Designing a Minibinder for a DUF2849 Protein from Nitratireductor

A site that mixes charged, polar and oily groups poses a problem of matching: a binder must cover the nonpolar surface without stranding the polar atoms it removes from water. The site on this target, a DUF2849 domain-containing protein from Nitratireductor sp., was of that kind, with acidic and basic side chains alongside proline, threonine, isoleucine and leucine, mostly in loops and helices.

The target sequence, possibly one domain of the protein: MKTITANRLKDGAVVWLTTSGWETSISRAAVLSASDAVDAGLETAARALANREVVEVAAIDVTLDENRQPVPVRLRERIRAFGPTITADPQIAQSLVA

The starting design, an 81-residue helical minibinder: GFYKGVKLLYEFGKILKKDNIEKALKIADKFLKAIKGFGAKYFQEFVKIFDKIEKIYKFSDKQEEIFWNLEYLMTKVLFSN

Predicted starting complex, target first:
């Protein structure tokens, strides 16, 4: 299963392709399983890239959690979706946020 | 400017791999300060450098967490006004 993510050009916000456009919450992301659905989503994202709406388009692997919400498989993408993940050492997290 | 940010980011990767977390975080802070407000034109270039560094080093789980959190923070800092 895939979702399509990018960064919004005007402010750098992480955004997710939905049926109604780009949204900042991964919970609203279209979850794409068939290769033709992924290709159509990537084509939509390519138009947004060409129109200078977004940058750094990627289709990423996700799984569904117990509430049927998409969760990225890779750590890099989980951090993009949910924010900083450094909970084991609060001083490291504060240094990265500060 | 840009080359200072690049130098700092490569140094960050090197020190992070040595597991000197405290020093790596100090370098990360200097990196974020050096790139503040650079905007979208440098974002893709820095993302490419993050990818290169990740390929050069095989980070532990803890190091990888710190590494990708810095990339995330870069996006907030690059576009800040």
């Amino acid at each position: 299963m895939k979702t399509i993510t990018a960064n919004r050009l005007k402010d750098g916000a992480v955004v997710w392709l939905t049926t109604s456009g780009w949204e900042t919450s991964i919970s609203r992301a279209a979850v794409l399983s068939a290769s033709d659905a992924v290709d159509a989503g990537l084509e939509t994202a390519a138009r947004a890239l060409a129109n200078r709406e977004v940058v750094e388009v990627a289709a990423i692997d996700v799984t569904l959690d117990e509430n049927r919400q998409p969760v990225p498989v890779r750590l890099r993408e989980r951090i993009r979706a949910f924010g900083p993940t450094i909970t084991a050492d609060p001083q490291i997290a504060q240094s990265l946020v500060a | 400017g840009f080359y200072k940010g690049v130098k700092l980011l490569y140094e960050f990767g090197k020190i992070l791999k040595k597991d000197n977390i405290e020093k790596a975080l100090k370098i990360a802070d200097k990196f974020l300060k050096a790139i503040k407000g650079f905007g979208a034109k440098y974002f893709q270039e820095f993302v490419k450098i993050f990818d290169k560094i990740e390929k050069i080093y095989k980070f532990s789980d803890k190091q990888e967490e710190i590494f990708w959190n810095l990339e995330y923070l870069m996006t907030k800092v690059l576009f800040s006004n």

All structures and effects on binding were computed predictions, not measurements. In the starting model, binder helix 3 lay against target Glu56 and its neighbors, while helix 4 ran past target Arg76, Ile79 and the loop containing Pro84 and Thr85. In each round, a script made one or more swaps in the incumbent, the best design so far, and only swaps that improved on it were carried forward.

Round 1. Phe43→Ala cut back a helix 3 side chain that had rested against target Asn7, Val55 and Glu56. If this swap was made, the prediction ran, the binder would bind worse, so the incumbent stood. Alanine only grazed target Glu56, and binder Tyr72 lost its contact with target Arg80. A methyl group was probably too small to cover the surface that the ring had occupied.

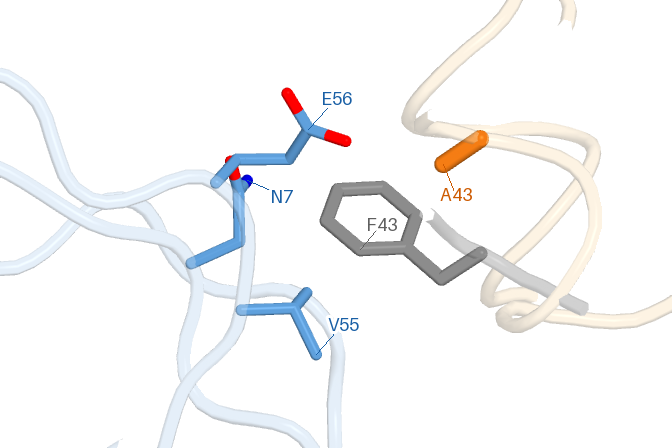
Phe43→Ala, with the old side chain in gray, the new one in orange, and target Asn7, Val55 and Glu56 in blue. Throughout, dashed lines are the polar contacts of just the one model drawn; the discussion ignores those that don't recur across predictions.

Round 2. Leu25→Val and Phe43→Tyr came together. The leucine, in helix 2, had touched target Ile92, and the phenylalanine target Asn7, Val55 and Glu56. Relative to the incumbent, predicted binding persisted about unchanged, and neither swap was kept. Valine met target Gln91, while tyrosine still lay against target Asn7 and Glu56 and formed hydrogen bonds to Asn7 and Arg80. Either aromatic ring seemed acceptable at position 43, although the two swaps could have offset each other.

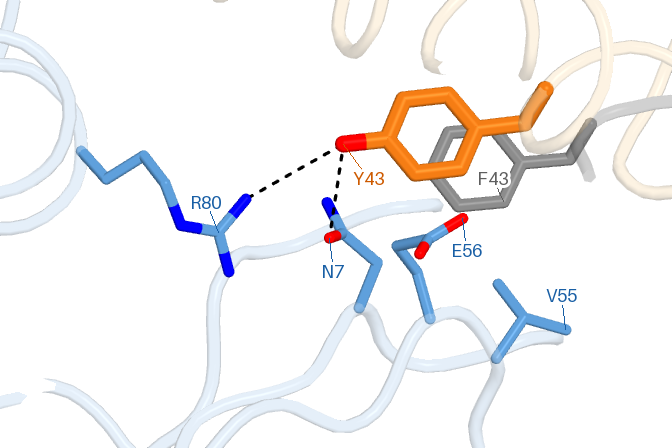
Phe43→Tyr beside target Asn7, Val55, Glu56 and Arg80.

Round 3. Asn69→Gln lengthened a helix 4 amide that had touched target Ile79, Pro84 and Leu96 and made a hydrogen bond to the backbone of Thr85. Due to this swap, the modelled interaction was undermined, and asparagine stayed. Glutamine retained only the contact with target Pro84. Because the functional group was the same, the extra methylene probably spoiled its fit against the loop.

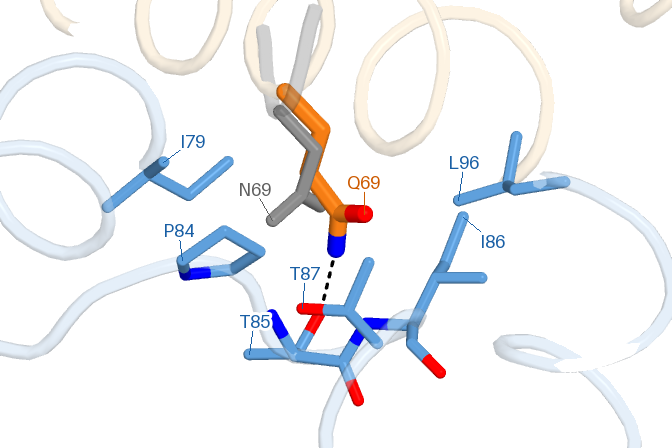
Asn69→Gln among target Ile79, Pro84, Thr85 and Leu96.

Round 4. Lys62→Tyr replaced a helix 4 residue that had no lasting contact with the target. The computed call was that binding stayed roughly flat, and the swap was dropped. The tyrosine just brushed target Thr87, apparently burying too little surface to matter.

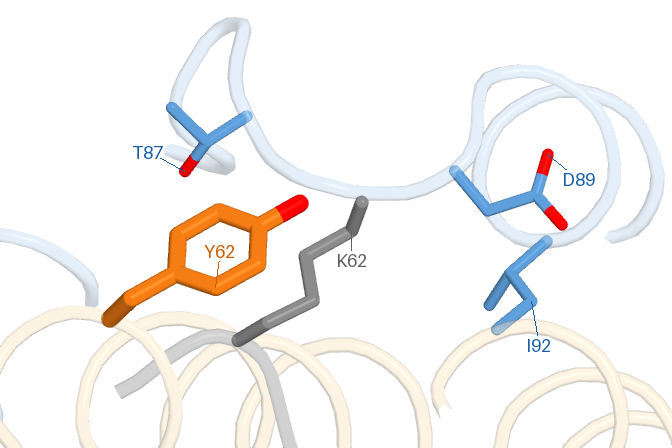
Lys62→Tyr with target Thr87, Asp89 and Ile92.

Round 5. Tyr72→Trp and Phe79→His changed two rings in helix 4. The tyrosine had lain against target Ile79, Arg80, Gly83 and Pro84, and the phenylalanine against target Asp11 and Gly12. With both swaps made, the binder was expected to bind worse, and neither was retained. Tryptophan traded target Arg80 for Leu96, while histidine left target Gly12 and formed a hydrogen bond to the backbone of Lys10. Binder Asp29 also gained one to target Ser95. The added bonds evidently did not compensate for the altered rings, but the loss could not be assigned to either swap.

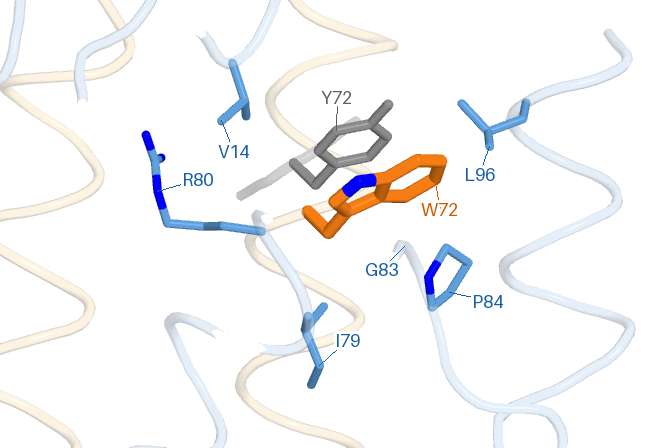
Tyr72→Trp with target Ile79, Arg80, Gly83, Pro84 and Leu96.

Round 6. Phe43→Arg and Phe79→Leu removed two rings, the first from target Asn7, Val55 and Glu56, the second from target Asp11 and Gly12. Against the incumbent, predicted binding deteriorated sharply, and both phenylalanines stayed. Arginine formed a salt bridge with target Glu56 but came close to the positive charge of target Arg80, and leucine touched only Gly12. Binder Asn69 and Tyr72 also lost contact with target Ile79 and Arg80, respectively. Repulsion and lost aromatic packing were both plausible causes, and the paired swaps did not separate them.

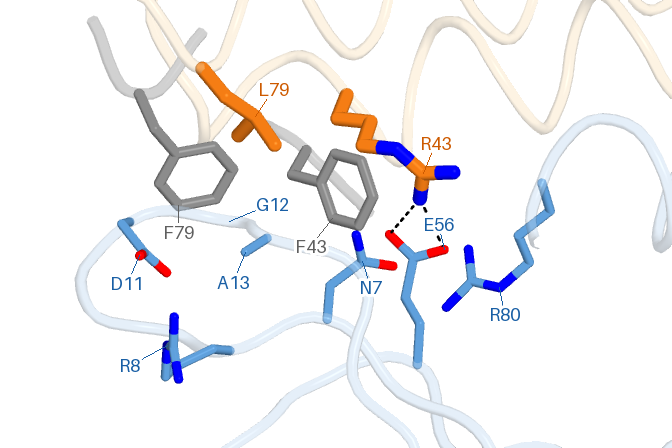
Phe43→Arg and Phe79→Leu with target Asn7, Asp11, Gly12, Glu56 and Arg80.

Round 7. Gln44→Thr shortened a helix 3 residue that had leaned on target Glu56. Owing to this swap, the modelled interaction was reinforced, and the variant became the incumbent. Threonine made a hydrogen bond to that same glutamate. A hydroxyl is a good donor for a carboxylate, and the short side chain probably gave up little freedom of motion in forming the bond.

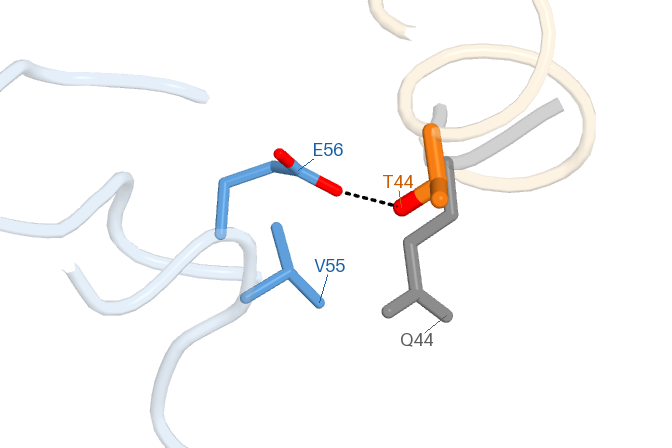
Gln44→Thr beside target Val55 and Glu56.

Round 8. Val47→Asp introduced a charge one turn farther along helix 3, where valine had also touched target Glu56. The call was that predicted binding went down, so valine remained. Aspartate formed a salt bridge with target Arg76 but sat near the negative charge of Glu56. That repulsion, with the cost of taking water from a carboxylate, likely outweighed the new ion pair.

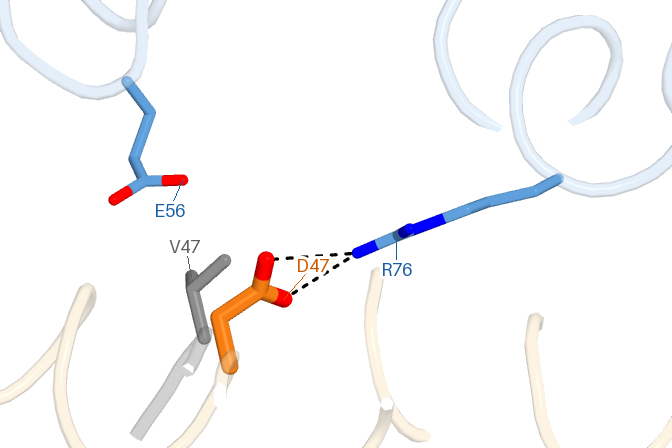
Val47→Asp with target Glu56 and Arg76.

Round 9. Leu25→Tyr enlarged a helix 2 residue that, in this incumbent, met target Asp89 and Ile92. If the swap was made, the binder was predicted to bind about equally well, and it was not adopted. Tyrosine gave up both contacts and only skimmed target Ile86, suggesting that the leucine's packing had contributed little.

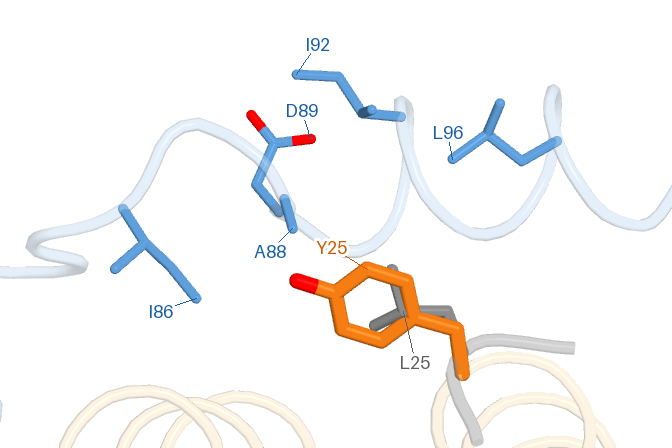
Leu25→Tyr with target Ile86, Asp89 and Ile92.

Round 10. Asn69→Met replaced the helix 4 amide, which now touched target Ile79 and Pro84 and made hydrogen bonds to both the backbone and side chain of Thr85. Relative to the incumbent, computed binding was essentially unchanged, and asparagine was retained. Methionine touched only target Pro84, as glutamine had, so the contacts did not explain why it fared better. Perhaps a flexible nonpolar chain was easier to bury than an amide without a partner.

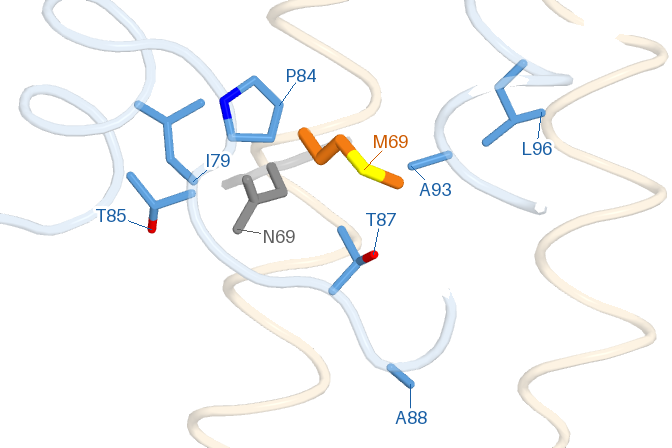
Asn69→Met among target Ile79, Pro84, Thr85 and Leu96.

Round 11. Asn69→Trp and Tyr72→Arg altered neighboring turns of helix 4. The asparagine had engaged target Ile79, Pro84 and Thr85, and the tyrosine target Ile79, Arg80, Gly83 and Pro84. Due to the pair, the predicted interaction was severely undermined, and both were discarded. Tryptophan lay against target Pro84 and Leu96 with no bond to Thr85, and arginine made only a hydrogen bond to the backbone of target Ile79. Binder Glu64 and Glu65 picked up contacts, while binder Ala40 left target Leu9. Added bulk and lost ring packing may have shifted the helix, though neither swap was tested alone.

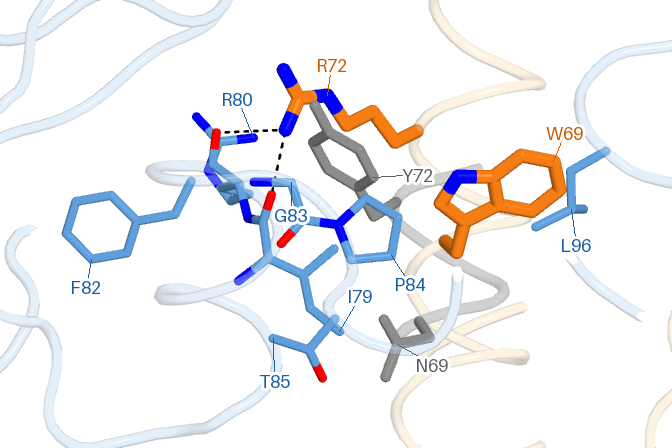
Asn69→Trp and Tyr72→Arg with target Ile79, Arg80, Gly83, Pro84, Thr85 and Leu96.

Round 12. Leu32→Glu put an acid on helix 2, where leucine had made only glancing contact with target Leu96. The computed call was roughly flat, leaving the incumbent in place. Glutamate found no consistent partner on the target, and its charge presumably stayed in water.

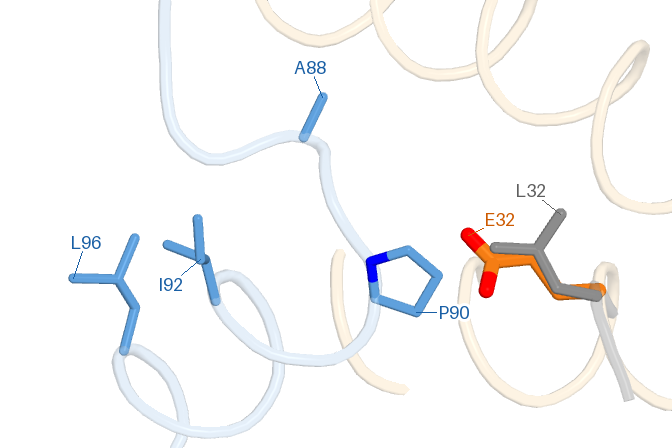
Leu32→Glu with target Ala88, Pro90, Ile92 and Leu96.

Round 13. Trp68→Phe shrank a helix 4 ring that had rested on target Arg76. With this swap made, the binder was expected to bind worse, so tryptophan stayed. Phenylalanine still rested on the same arginine, and no lost partner accounted for the decline. The broader, more electron-rich indole generally attracts a cation more strongly, which may have been the difference.

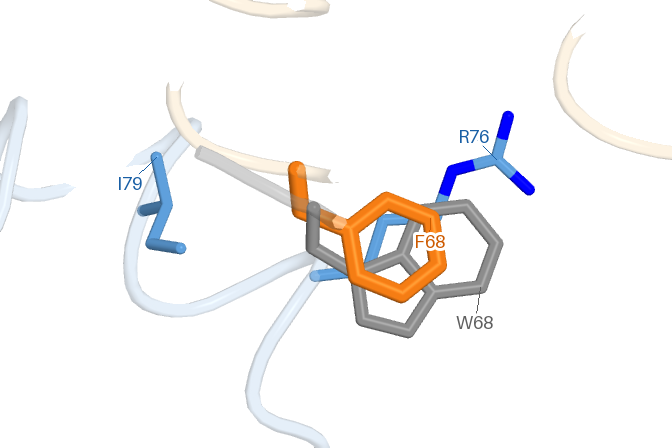
Trp68→Phe beside target Arg76 and Ile79.

Round 14. Asn69→Leu exchanged the amide that engaged target Ile79, Pro84 and Thr85 for a hydrocarbon of similar shape. Compared with the incumbent, modelled binding deteriorated, and the swap was rejected. Leucine touched only target Pro84. Binder Glu65 also lost its hydrogen bond and packing with target Thr85, meeting target Leu75 instead. Since methionine had shed the asparagine's bonds without evident cost, the likelier cause was leucine's branched shape or the disturbance of Glu65.

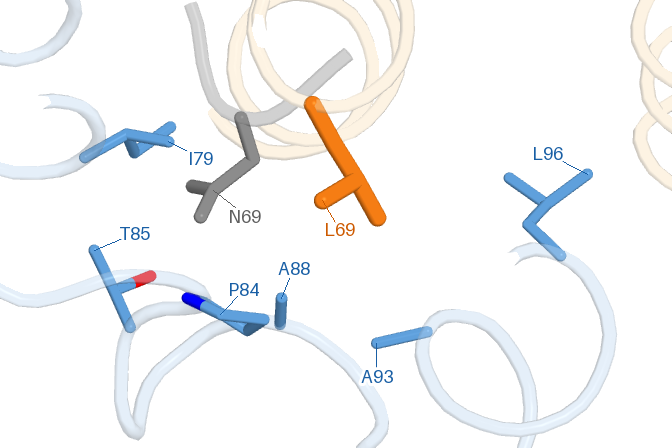
Asn69→Leu among target Ile79, Pro84, Thr85 and Leu96.

Round 15. Gly5→Ala and Val6→Lys changed adjacent helix 1 residues, neither in sustained contact with the target. Owing to the pair, the predicted interaction was reinforced, and both joined Thr44 in the incumbent. The new residues did not engage the target either, although binder Phe79 took over from Ala40 in touching target Leu9. Direct contacts offered no explanation. Alanine and lysine favor helices more than glycine and valine do, so a steadier fold was possible, but neither swap could be credited alone.

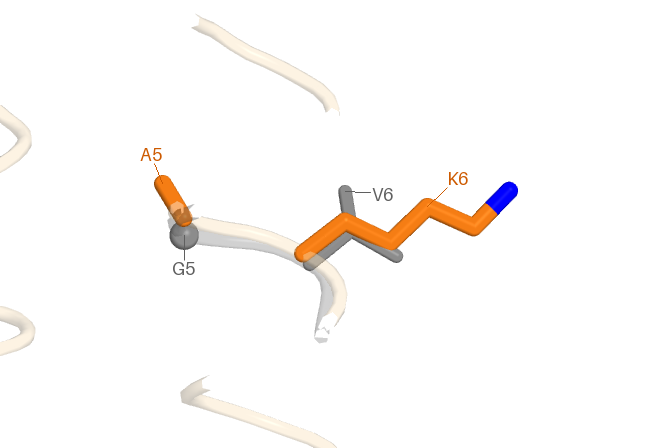
Gly5→Ala and Val6→Lys, with no target residue near enough to be drawn.

Round 16. Leu73→Tyr placed a ring on helix 4 where leucine had touched target Ile92 and Leu96. The call was that predicted binding went up, and the swap was kept. Tyrosine preserved both contacts, added target Pro84 and Ala88, and formed a hydrogen bond to the backbone of target Ile86, as binder Asn69 now did too. The ring probably filled a nonpolar space more completely while its hydroxyl satisfied the loop's backbone.

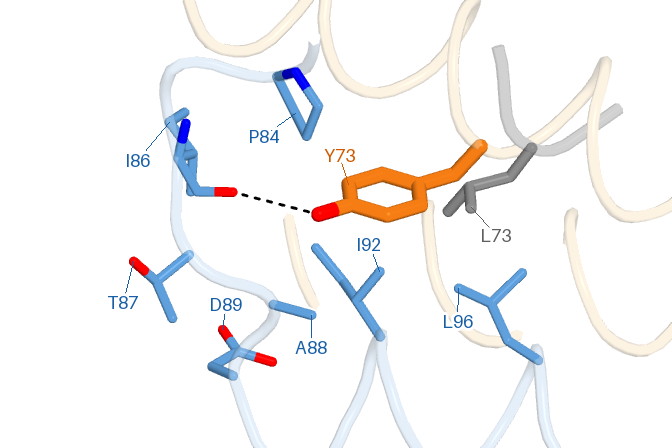
Leu73→Tyr among target Pro84, Ile86, Ala88, Ile92 and Leu96.

The best design overall carried Gly5→Ala, Val6→Lys, Gln44→Thr and Leu73→Tyr. It was predicted to bind far better than the start, and its interface was modelled with confidence.

The final sequence: GFYKAKKLLYEFGKILKKDNIEKALKIADKFLKAIKGFGAKYFTEFVKIFDKIEKIYKFSDKQEEIFWNLEYYMTKVLFSN

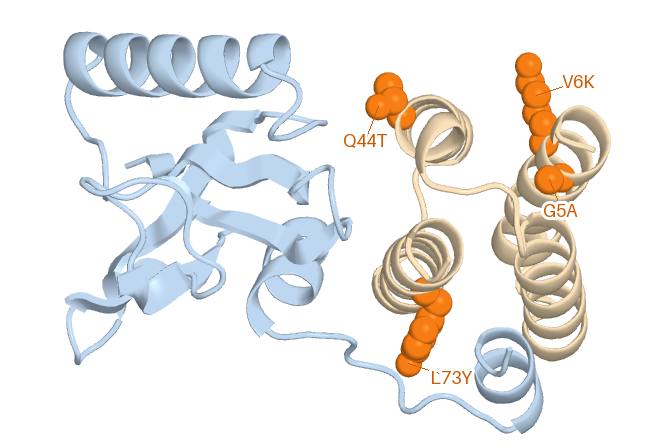
The whole final complex, with the target in pale blue, the binder in pale orange, and side chains that differ from the start as orange spheres.

The predictions favored a binder that laid aromatic side chains from helix 4 along this target: Trp68 on target Arg76, Tyr73 between the target's Pro84 loop and Leu96, and, on evidence from paired swaps only, Tyr72 on target Ile79 and Pro84 and Phe79 by target Leu9, Asp11 and Gly12. At binder position 69 they favored a compact asparagine bonded to the loop, tolerated methionine, and disfavored glutamine and leucine. On helix 3 they favored surrounding target Glu56 with a ring at position 43, a short hydrogen bond donor at 44 and an uncharged valine at 47. Binder Asp51 and Glu71 formed salt bridges with target Arg76 but were never varied.

Swaps at binder positions 25, 32 and 62 made little predicted difference, whereas the helix-forming pair at 5 and 6 helped from outside the interface. The changes to avoid, by these predictions, were shrinking the rings at binder positions 43 and 68, and adding a charge near target Glu56, Arg76 and Arg80 where a salt bridge to one residue brought repulsion from its neighbor.